The target is a bacterial protein with an N-acetylmuramoyl-L-alanine amidase-like domain. Its binding site spans several helices and neighbouring loops, mixing hydrophobic patches with serines and charged residues. All structures and binding effects here are computational predictions, with no experimental measurements behind them.

Target sequence: MIMKVNTWTILLMSAHLTACTVPGTEKYQTSMDSVTAEKVSRIIQSDVIPYKGENHGEVISRVSSAFLGTPYQANTLIGGPGTPEVLVANFNGVDCFTLADYVEALARSDNQKSFLHNLARTRYAAGKVAYLSRRHFFSDWFAAVPRNARDVTPYISPR

Starting minibinder, 65 residues: MDNEIIKKRLDKGVFSAKKDDFIFLVVKPDDEDKYQVAVIDLNDKDSRIVGIGLMKKEDLEKLLS

This is the structural model for those sequences.
Amino acid sequence: MIMKVNTWTILLMSAHLTACTVPGTEKYQTSMDSVTAEKVSRIIQSDVIPYKGENHGEVISRVSSAFLGTPYQANTLIGGPGTPEVLVANFNGVDCFTLADYVEALARSDNQKSFLHNLARTRYAAGKVAYLSRRHFFSDWFAAVPRNARDVTPYISPR
Amino acid sequence: MDNEIIKKRLDKGVFSAKKDDFIFLVVKPDDEDKYQVAVIDLNDKDSRIVGIGLMKKEDLEKLLS
Repeated sequence: MIMKVNTWTILLMSAHLTACTVPGTEKYQTSMDSVTAEKVSRIIQSDVIPYKGENHGEVISRVSSAFLGTPYQANTLIGGPGTPEVLVANFNGVDCFTLADYVEALARSDNQKSFLHNLARTRYAAGKVAYLSRRHFFSDWFAAVPRNARDVTPYISPR
Repeated sequence: MDNEIIKKRLDKGVFSAKKDDFIFLVVKPDDEDKYQVAVIDLNDKDSRIVGIGLMKKEDLEKLLS
């Protein structure tokens, strides 16, 4: 007789249901270490919020200055054919594409959550965090044929 | 921007510079002769990246002068 087996079976079902409230219904995973998260909050508090009434270019300039001296690091994004895309924020190393994504996202943000939202919308078409939705489809500069880079490769035309 | 400031910033490898209605985000890869440059158009209401490319140091110095 199995019916009285399981006050423990009920606990397992409750634990499983509670644990399974995140069964992958989340649209995507996010990767951001605590050092990056602290820098996000500091840059927003120091360089964005105080200047929201000012020229957007001034905010962009201030935010980008916070990355002065950041090491170069390519290939920090996670995802690819057969690999689920992750929304990566990593301020410990940047290339030109990730730097631009971070600067544009930060300049529109008022906290960490809005930063991640804005990062997704900046980096991915319609904010869809997926490998095929990357606006700058690069593993590095030389492998990509981005729509926006055709006039500046190999040189940027001055205005 | 002053030419000496531009040269010092380029040696640090990551910086930005505003010229006209554009912001240039500059990154120097460790083992490359050229700089990676992203261009943001400040007249675009979304301020999106409008260009990404590679520039020699001398061309970038001239551009930003």

The binder presents four strands to this site. Initially, its Val14 rests on target Phe67, Leu25 on target Leu99, Ala100 and Val103, and Ile52 on target Phe97. Each mutant is built from and compared with the current lead, and only mutations that produce a new lead are kept. Mutated residues are always the binder's.

Ser16 to Tyr with Ile52 to Met is predicted to be neutral. On strand 1, tyrosine trades a hydrogen bond to target Ser64 for packing against Ser61, Ser64 and Ser65. On strand 4, methionine reaches beyond target Phe97 to His136 and Trp141, adding a backbone hydrogen bond with the latter. The effects may cancel, or both may be small.

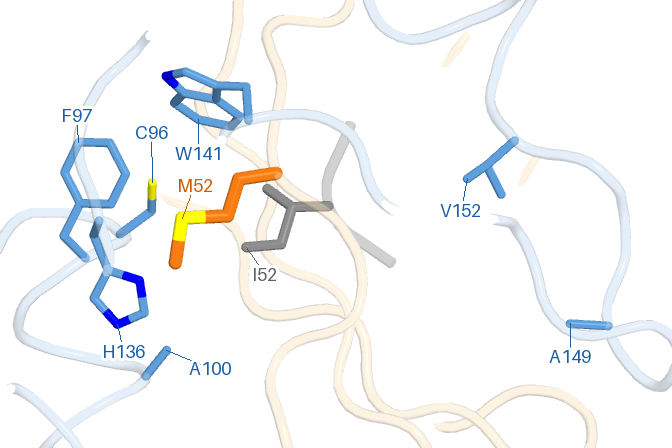
Ile52 to Met near target Phe97, His136 and Trp141, with the old side chain gray, the new orange and target residues blue. Here and below, any dashes link polar atoms that lie close in one sampled model; the discussion ignores those that don't recur across predictions.

Pro29 to Glu with Gly53 to Tyr scores level with the current lead. Loop position 29 still meets target Tyr72, and the new tyrosine finds target Val152. The binder shifts, however, and loses the hydrogen bond from its Ile49 backbone to target Glu104, possibly offsetting that packing.

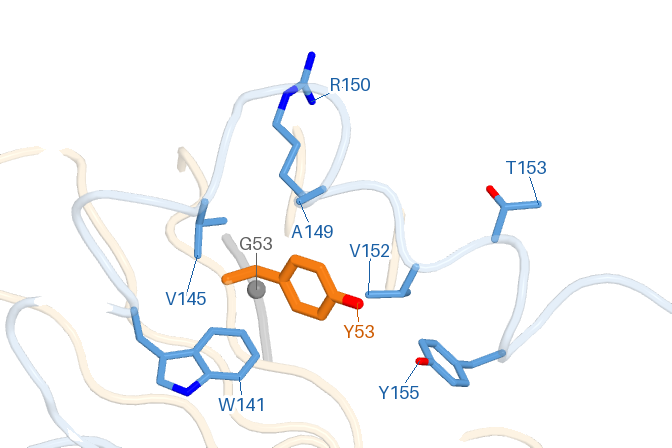
Gly53 to Tyr near target Trp141, Val152 and Thr153.

Gly13 to Pro outperforms the start in silico and becomes the current lead. The loop glycine has no stable partner, whereas proline sits against target Gly69 and Pro71. Next door, binder Val14 gains a backbone hydrogen bond with target Gly69 and contacts with Thr70 and Val94. Proline restricts backbone motion, so it plausibly holds the loop in a shape suited to this pairing.

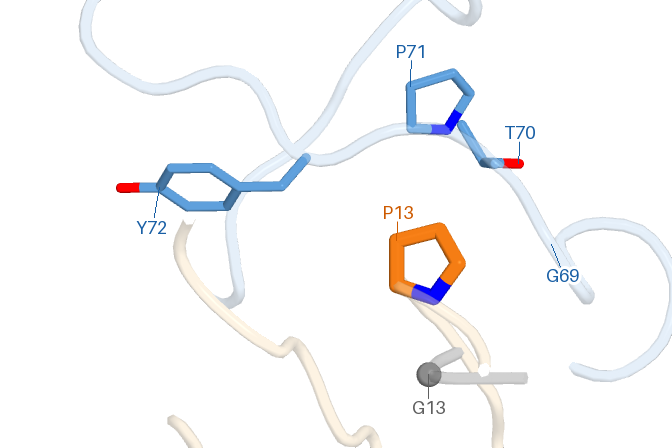
Gly13 to Pro beside target Gly69, Thr70 and Pro71.

Val14 to Arg with Lys18 to Glu scores far below the current lead. Arginine hydrogen-bonds to the backbone of target Thr70 but gives up valine's packing and its bond with Gly69, and binder Pro13 disengages too. Position 18 has no lasting contact either way, so a charge in the hydrophobic patch is the likelier culprit.

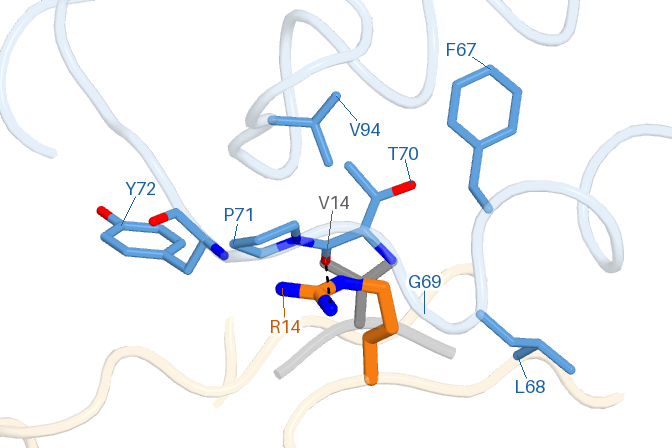
Val14 to Arg near target Phe67, Gly69, Thr70 and Val94.

With Pro29 to Ile and Leu54 to Glu, predicted binding is weaker. Isoleucine keeps the contact with target Tyr72, and the strand 4 glutamate only grazes target Phe142. Neither explains much locally, though the binder moves and its Val14 parts from target Val94.

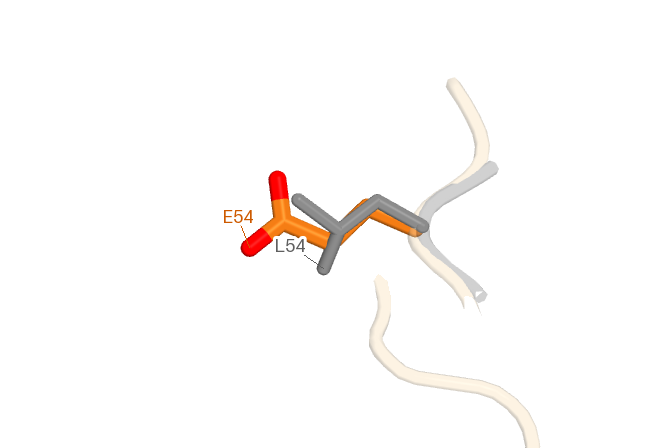
Leu54 to Glu, with the old binder overlaid on the new pose and no target residue near enough to draw.

Leu25 to Ile with Asp46 to Glu underperforms in silico. On strand 2, isoleucine retains target Leu99 and Ala100 and adds Val103, while loop position 46 keeps its backbone hydrogen bond to target Arg108. Yet packing against target Ile60, Ser64 and Val94 is lost elsewhere, suggesting that even conservative swaps can seat a sheet less well.

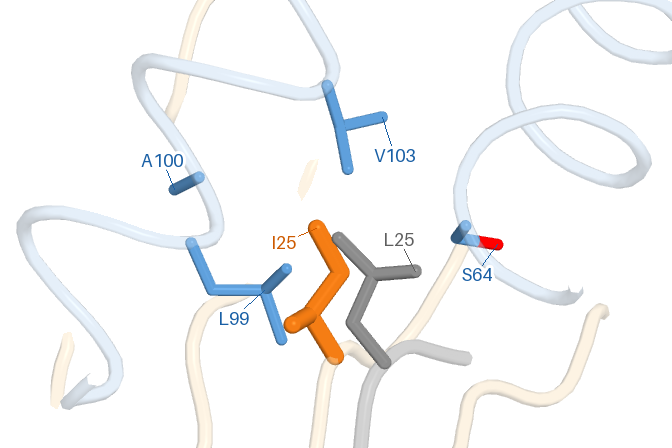
Leu25 to Ile among target Leu99, Ala100 and Val103.

Ser16 to Asn leaves predicted binding about the same. Serine hydrogen-bonds to target Ser64, and asparagine adds bonds to Ser65 and the Ser61 backbone. Polar groups must shed water to pair up, so extra hydrogen bonds may bring little net gain.

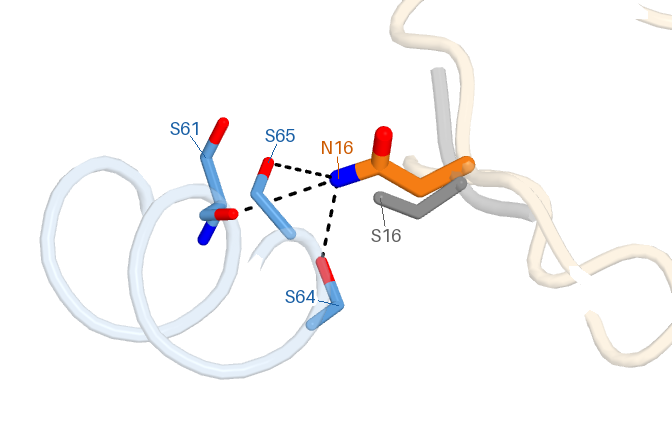
Ser16 to Asn beside target Ser61, Ser64 and Ser65.

Lys18 to Leu with Lys34 to Gly is predicted to be deleterious. Neither position holds a stable contact before or after, so the cause is unclear. Removing two positive charges or loosening the loop at 34 might underlie the shift that costs packing against target Ile60 and Val94.

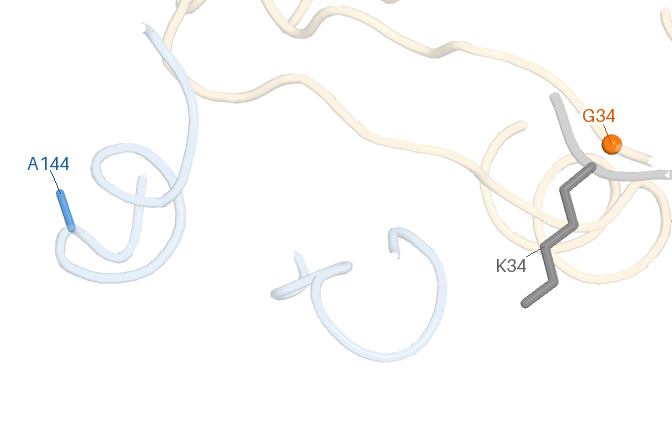
Lys34 to Gly near target Ala144.

Leu25 to Ile with Leu42 to Asn makes predicted binding much weaker. Isoleucine now exchanges target Ala100 for Val103, and the loop asparagine only brushes target Gly57, where leucine sits snugly. The earlier Ile25 mutant suffers less, which hints that a polar residue at 42 adds to the damage.

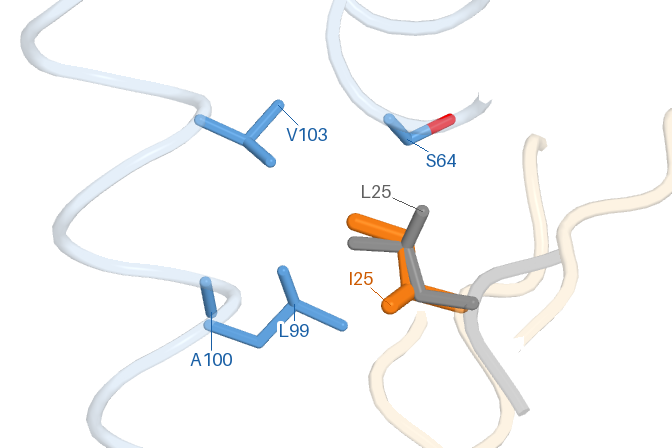
Leu25 to Ile with target Ser64, Leu99, Ala100 and Val103.

Ile23 to Leu with Ile52 to Met scores above the current lead and replaces it. On strand 2, leucine keeps the contacts with target Ile60 and Ser61. Methionine holds target Phe97 and Trp141 and also reaches Cys96, as a longer, flexible chain can. Binder Lys12 also regains target Leu68. A closer hydrophobic fit seems likely, but neither mutation is tested alone.

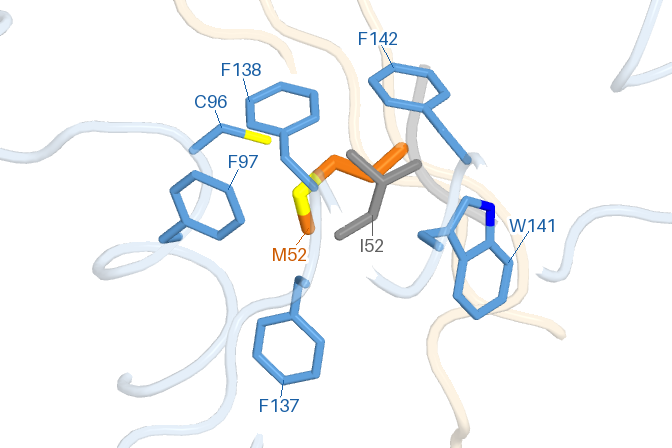
Ile52 to Met near target Cys96, Phe97 and Trp141.

Lys18 to Leu with Lys45 to Arg underperforms in silico. In the current lead, Lys18 forms a salt bridge with target Glu58, which leucine cannot replace. Either residue at loop position 45 merely skims target His56, making the lost charge pair the likelier explanation here.

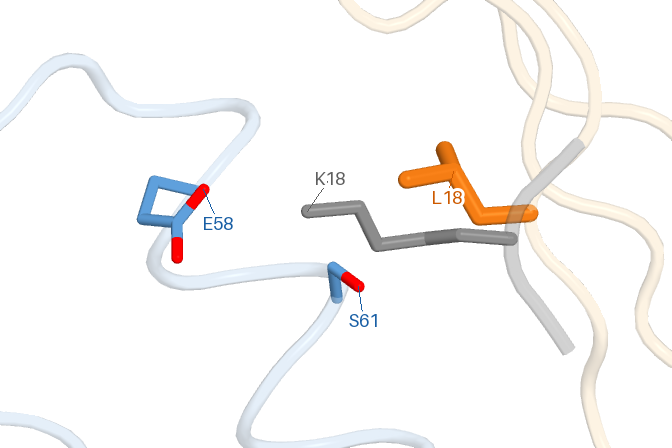
Lys18 to Leu near target Glu58 and Ser61.

Lys12 to Glu with Val27 to Phe is predicted to be strongly deleterious. Glutamate loses lysine's contact with target Leu68, and the binder docks differently. Position 27 leaves target Tyr72, Asp95 and Cys96 for Leu99, Ala100 and Val103, perhaps because the ring is too large for valine's niche.

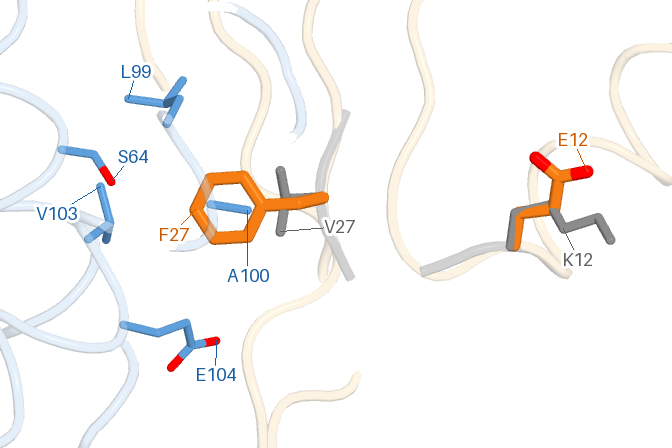
Val27 to Phe and Lys12 to Glu, with the old binder overlaid on the new pose near target Leu99, Ala100 and Val103.

Val14 to Met alone is neutral in silico. Methionine preserves the backbone bond with target Gly69 and contacts with Phe67 and Thr70, swapping Val94 for Leu68 and Leu99. Losses elsewhere, including binder Lys12 against target Leu68, may balance the longer reach.

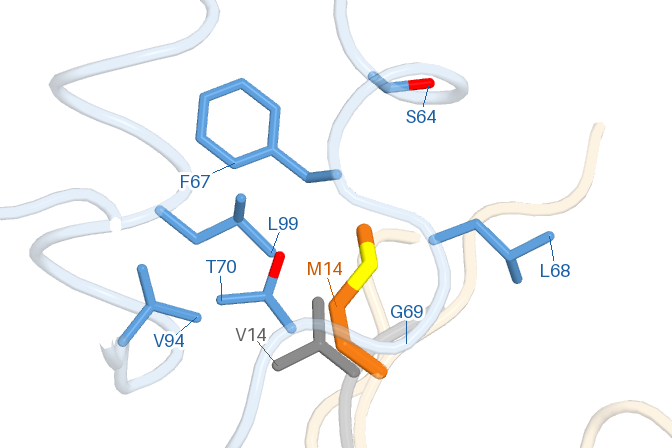
Val14 to Met among target Phe67, Leu68, Thr70 and Leu99.

Lys28 to Ala with Leu54 to Arg scores far below the current lead. Loop position 28 only grazes target Tyr72 either way, and position 54 has no stable partner. Some packing against target Ser64, Thr70 and Tyr72 disappears elsewhere, but the contacts do not explain so large a drop.

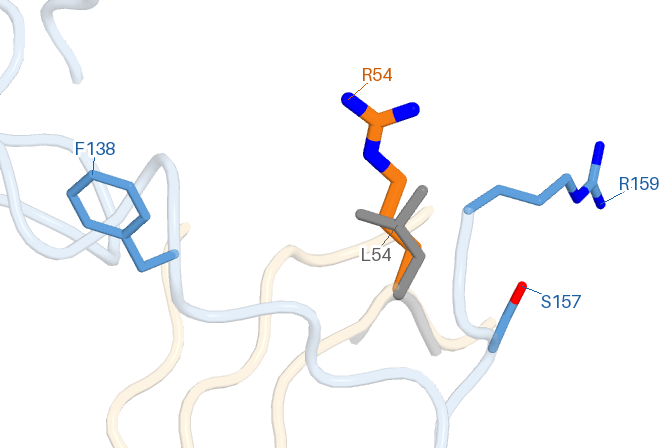
Leu54 to Arg near target Phe138, Ser157 and Arg159.

With Val14 to Met and Ile49 to Pro together, predicted binding is stronger, and this mutant becomes the current lead. Met14 makes the same contacts as in the single mutant, while proline rests on target Ala100 as isoleucine does. Since Met14 alone is neutral, Pro49 appears to make the difference, at least alongside it. Loop stiffening is a possible reason, as the contacts are mixed: binder Val27 gains target Val94, but binder Asp46 loses its bond to target Arg108. Like charges also draw together, with binder Asp46 near target Glu104 and binder Arg48 near target Arg135.

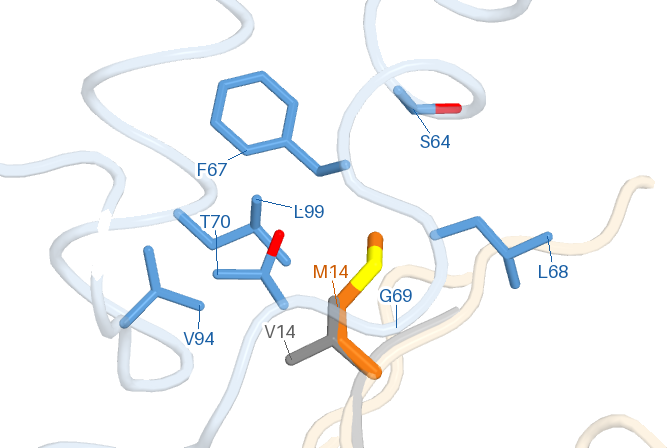
Val14 to Met beside target Phe67, Gly69, Val94 and Leu99.

Leu23 to Glu with Leu63 to Arg scores below the current lead. Glutamate keeps target Ile60 and Ser61 and even hydrogen-bonds to the serine, but partly burying a charge probably carries a cost. On helix 2, arginine loses a faint contact with target Val152, and the shifted binder lifts Pro49 off target Ala100.

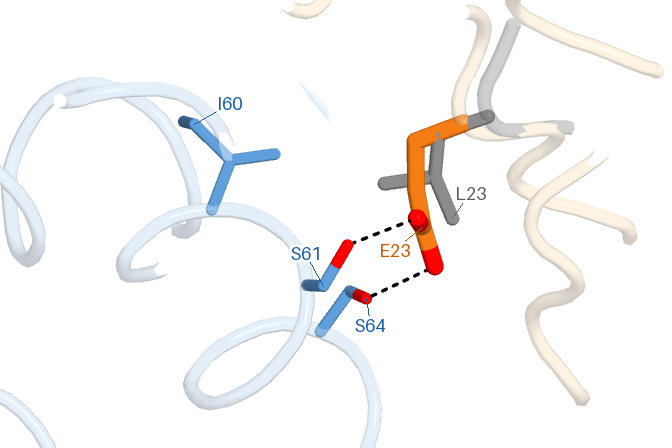
Leu23 to Glu against target Ile60, Ser61 and Ser64.

Val27 to Lys with Ala38 to Leu underperforms badly in silico. The binder cannot be placed reliably, so its new contacts are unknown. Both original residues are small and lie near target Cys96, where added bulk and charge may not fit.

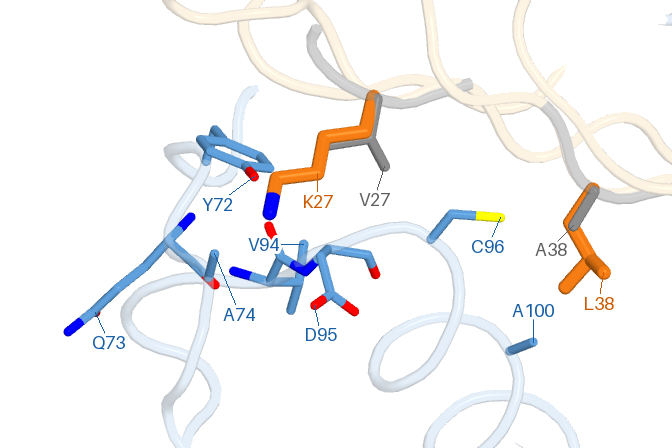
Val27 to Lys and Ala38 to Leu, overlaid on the earlier pose near target Tyr72, Val94, Asp95 and Cys96.

For Pro29 to Phe with Ser47 to Leu, predicted binding is far weaker, again without a trustworthy docking position. In the current lead these loop residues lie against target Tyr72 and Ile60, respectively. Larger side chains might crowd either spot, but that is conjecture.

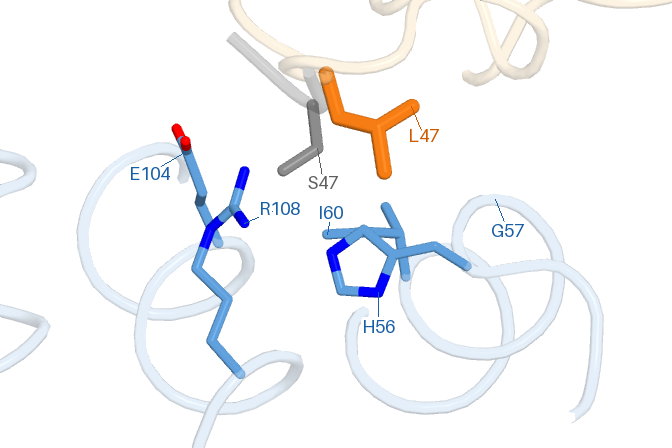
Ser47 to Leu near target His56, Ile60 and Arg108.

The best design overall combines Gly13 to Pro, Val14 to Met, Ile23 to Leu, Ile49 to Pro and Ile52 to Met. It scores far above the start, and its interface is modelled with confidence.

Final sequence: MDNEIIKKRLDKPMFSAKKDDFLFLVVKPDDEDKYQVAVIDLNDKDSRPVGMGLMKKEDLEKLLS

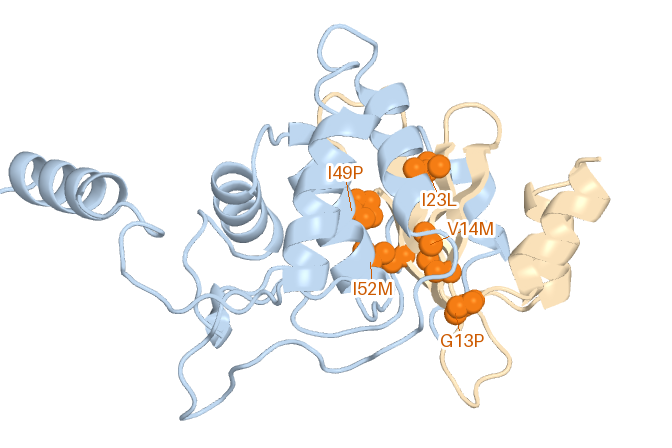
The final complex, with the target pale blue, the binder pale orange and the mutated side chains as orange spheres.

For this target, the predictions favor a sheet of moderately sized hydrophobic side chains: valine or methionine at 14 against target Phe67, leucine at 23 against Ile60, leucine at 25 against Leu99 and Ala100, valine at 27 beside Tyr72 and Cys96, and methionine at 52 against Phe97. They also favor loop prolines at binder positions 13 and 49, with position 14 paired to the backbone of target Gly69. Extra hydrogen bonds at 16 bring no evident benefit. Although the evidence comes from paired mutations, the predictions argue against charges at 14, 23, 27 and 54, extra bulk at 27, 38 and 47, and replacing binder Lys18 or Leu42.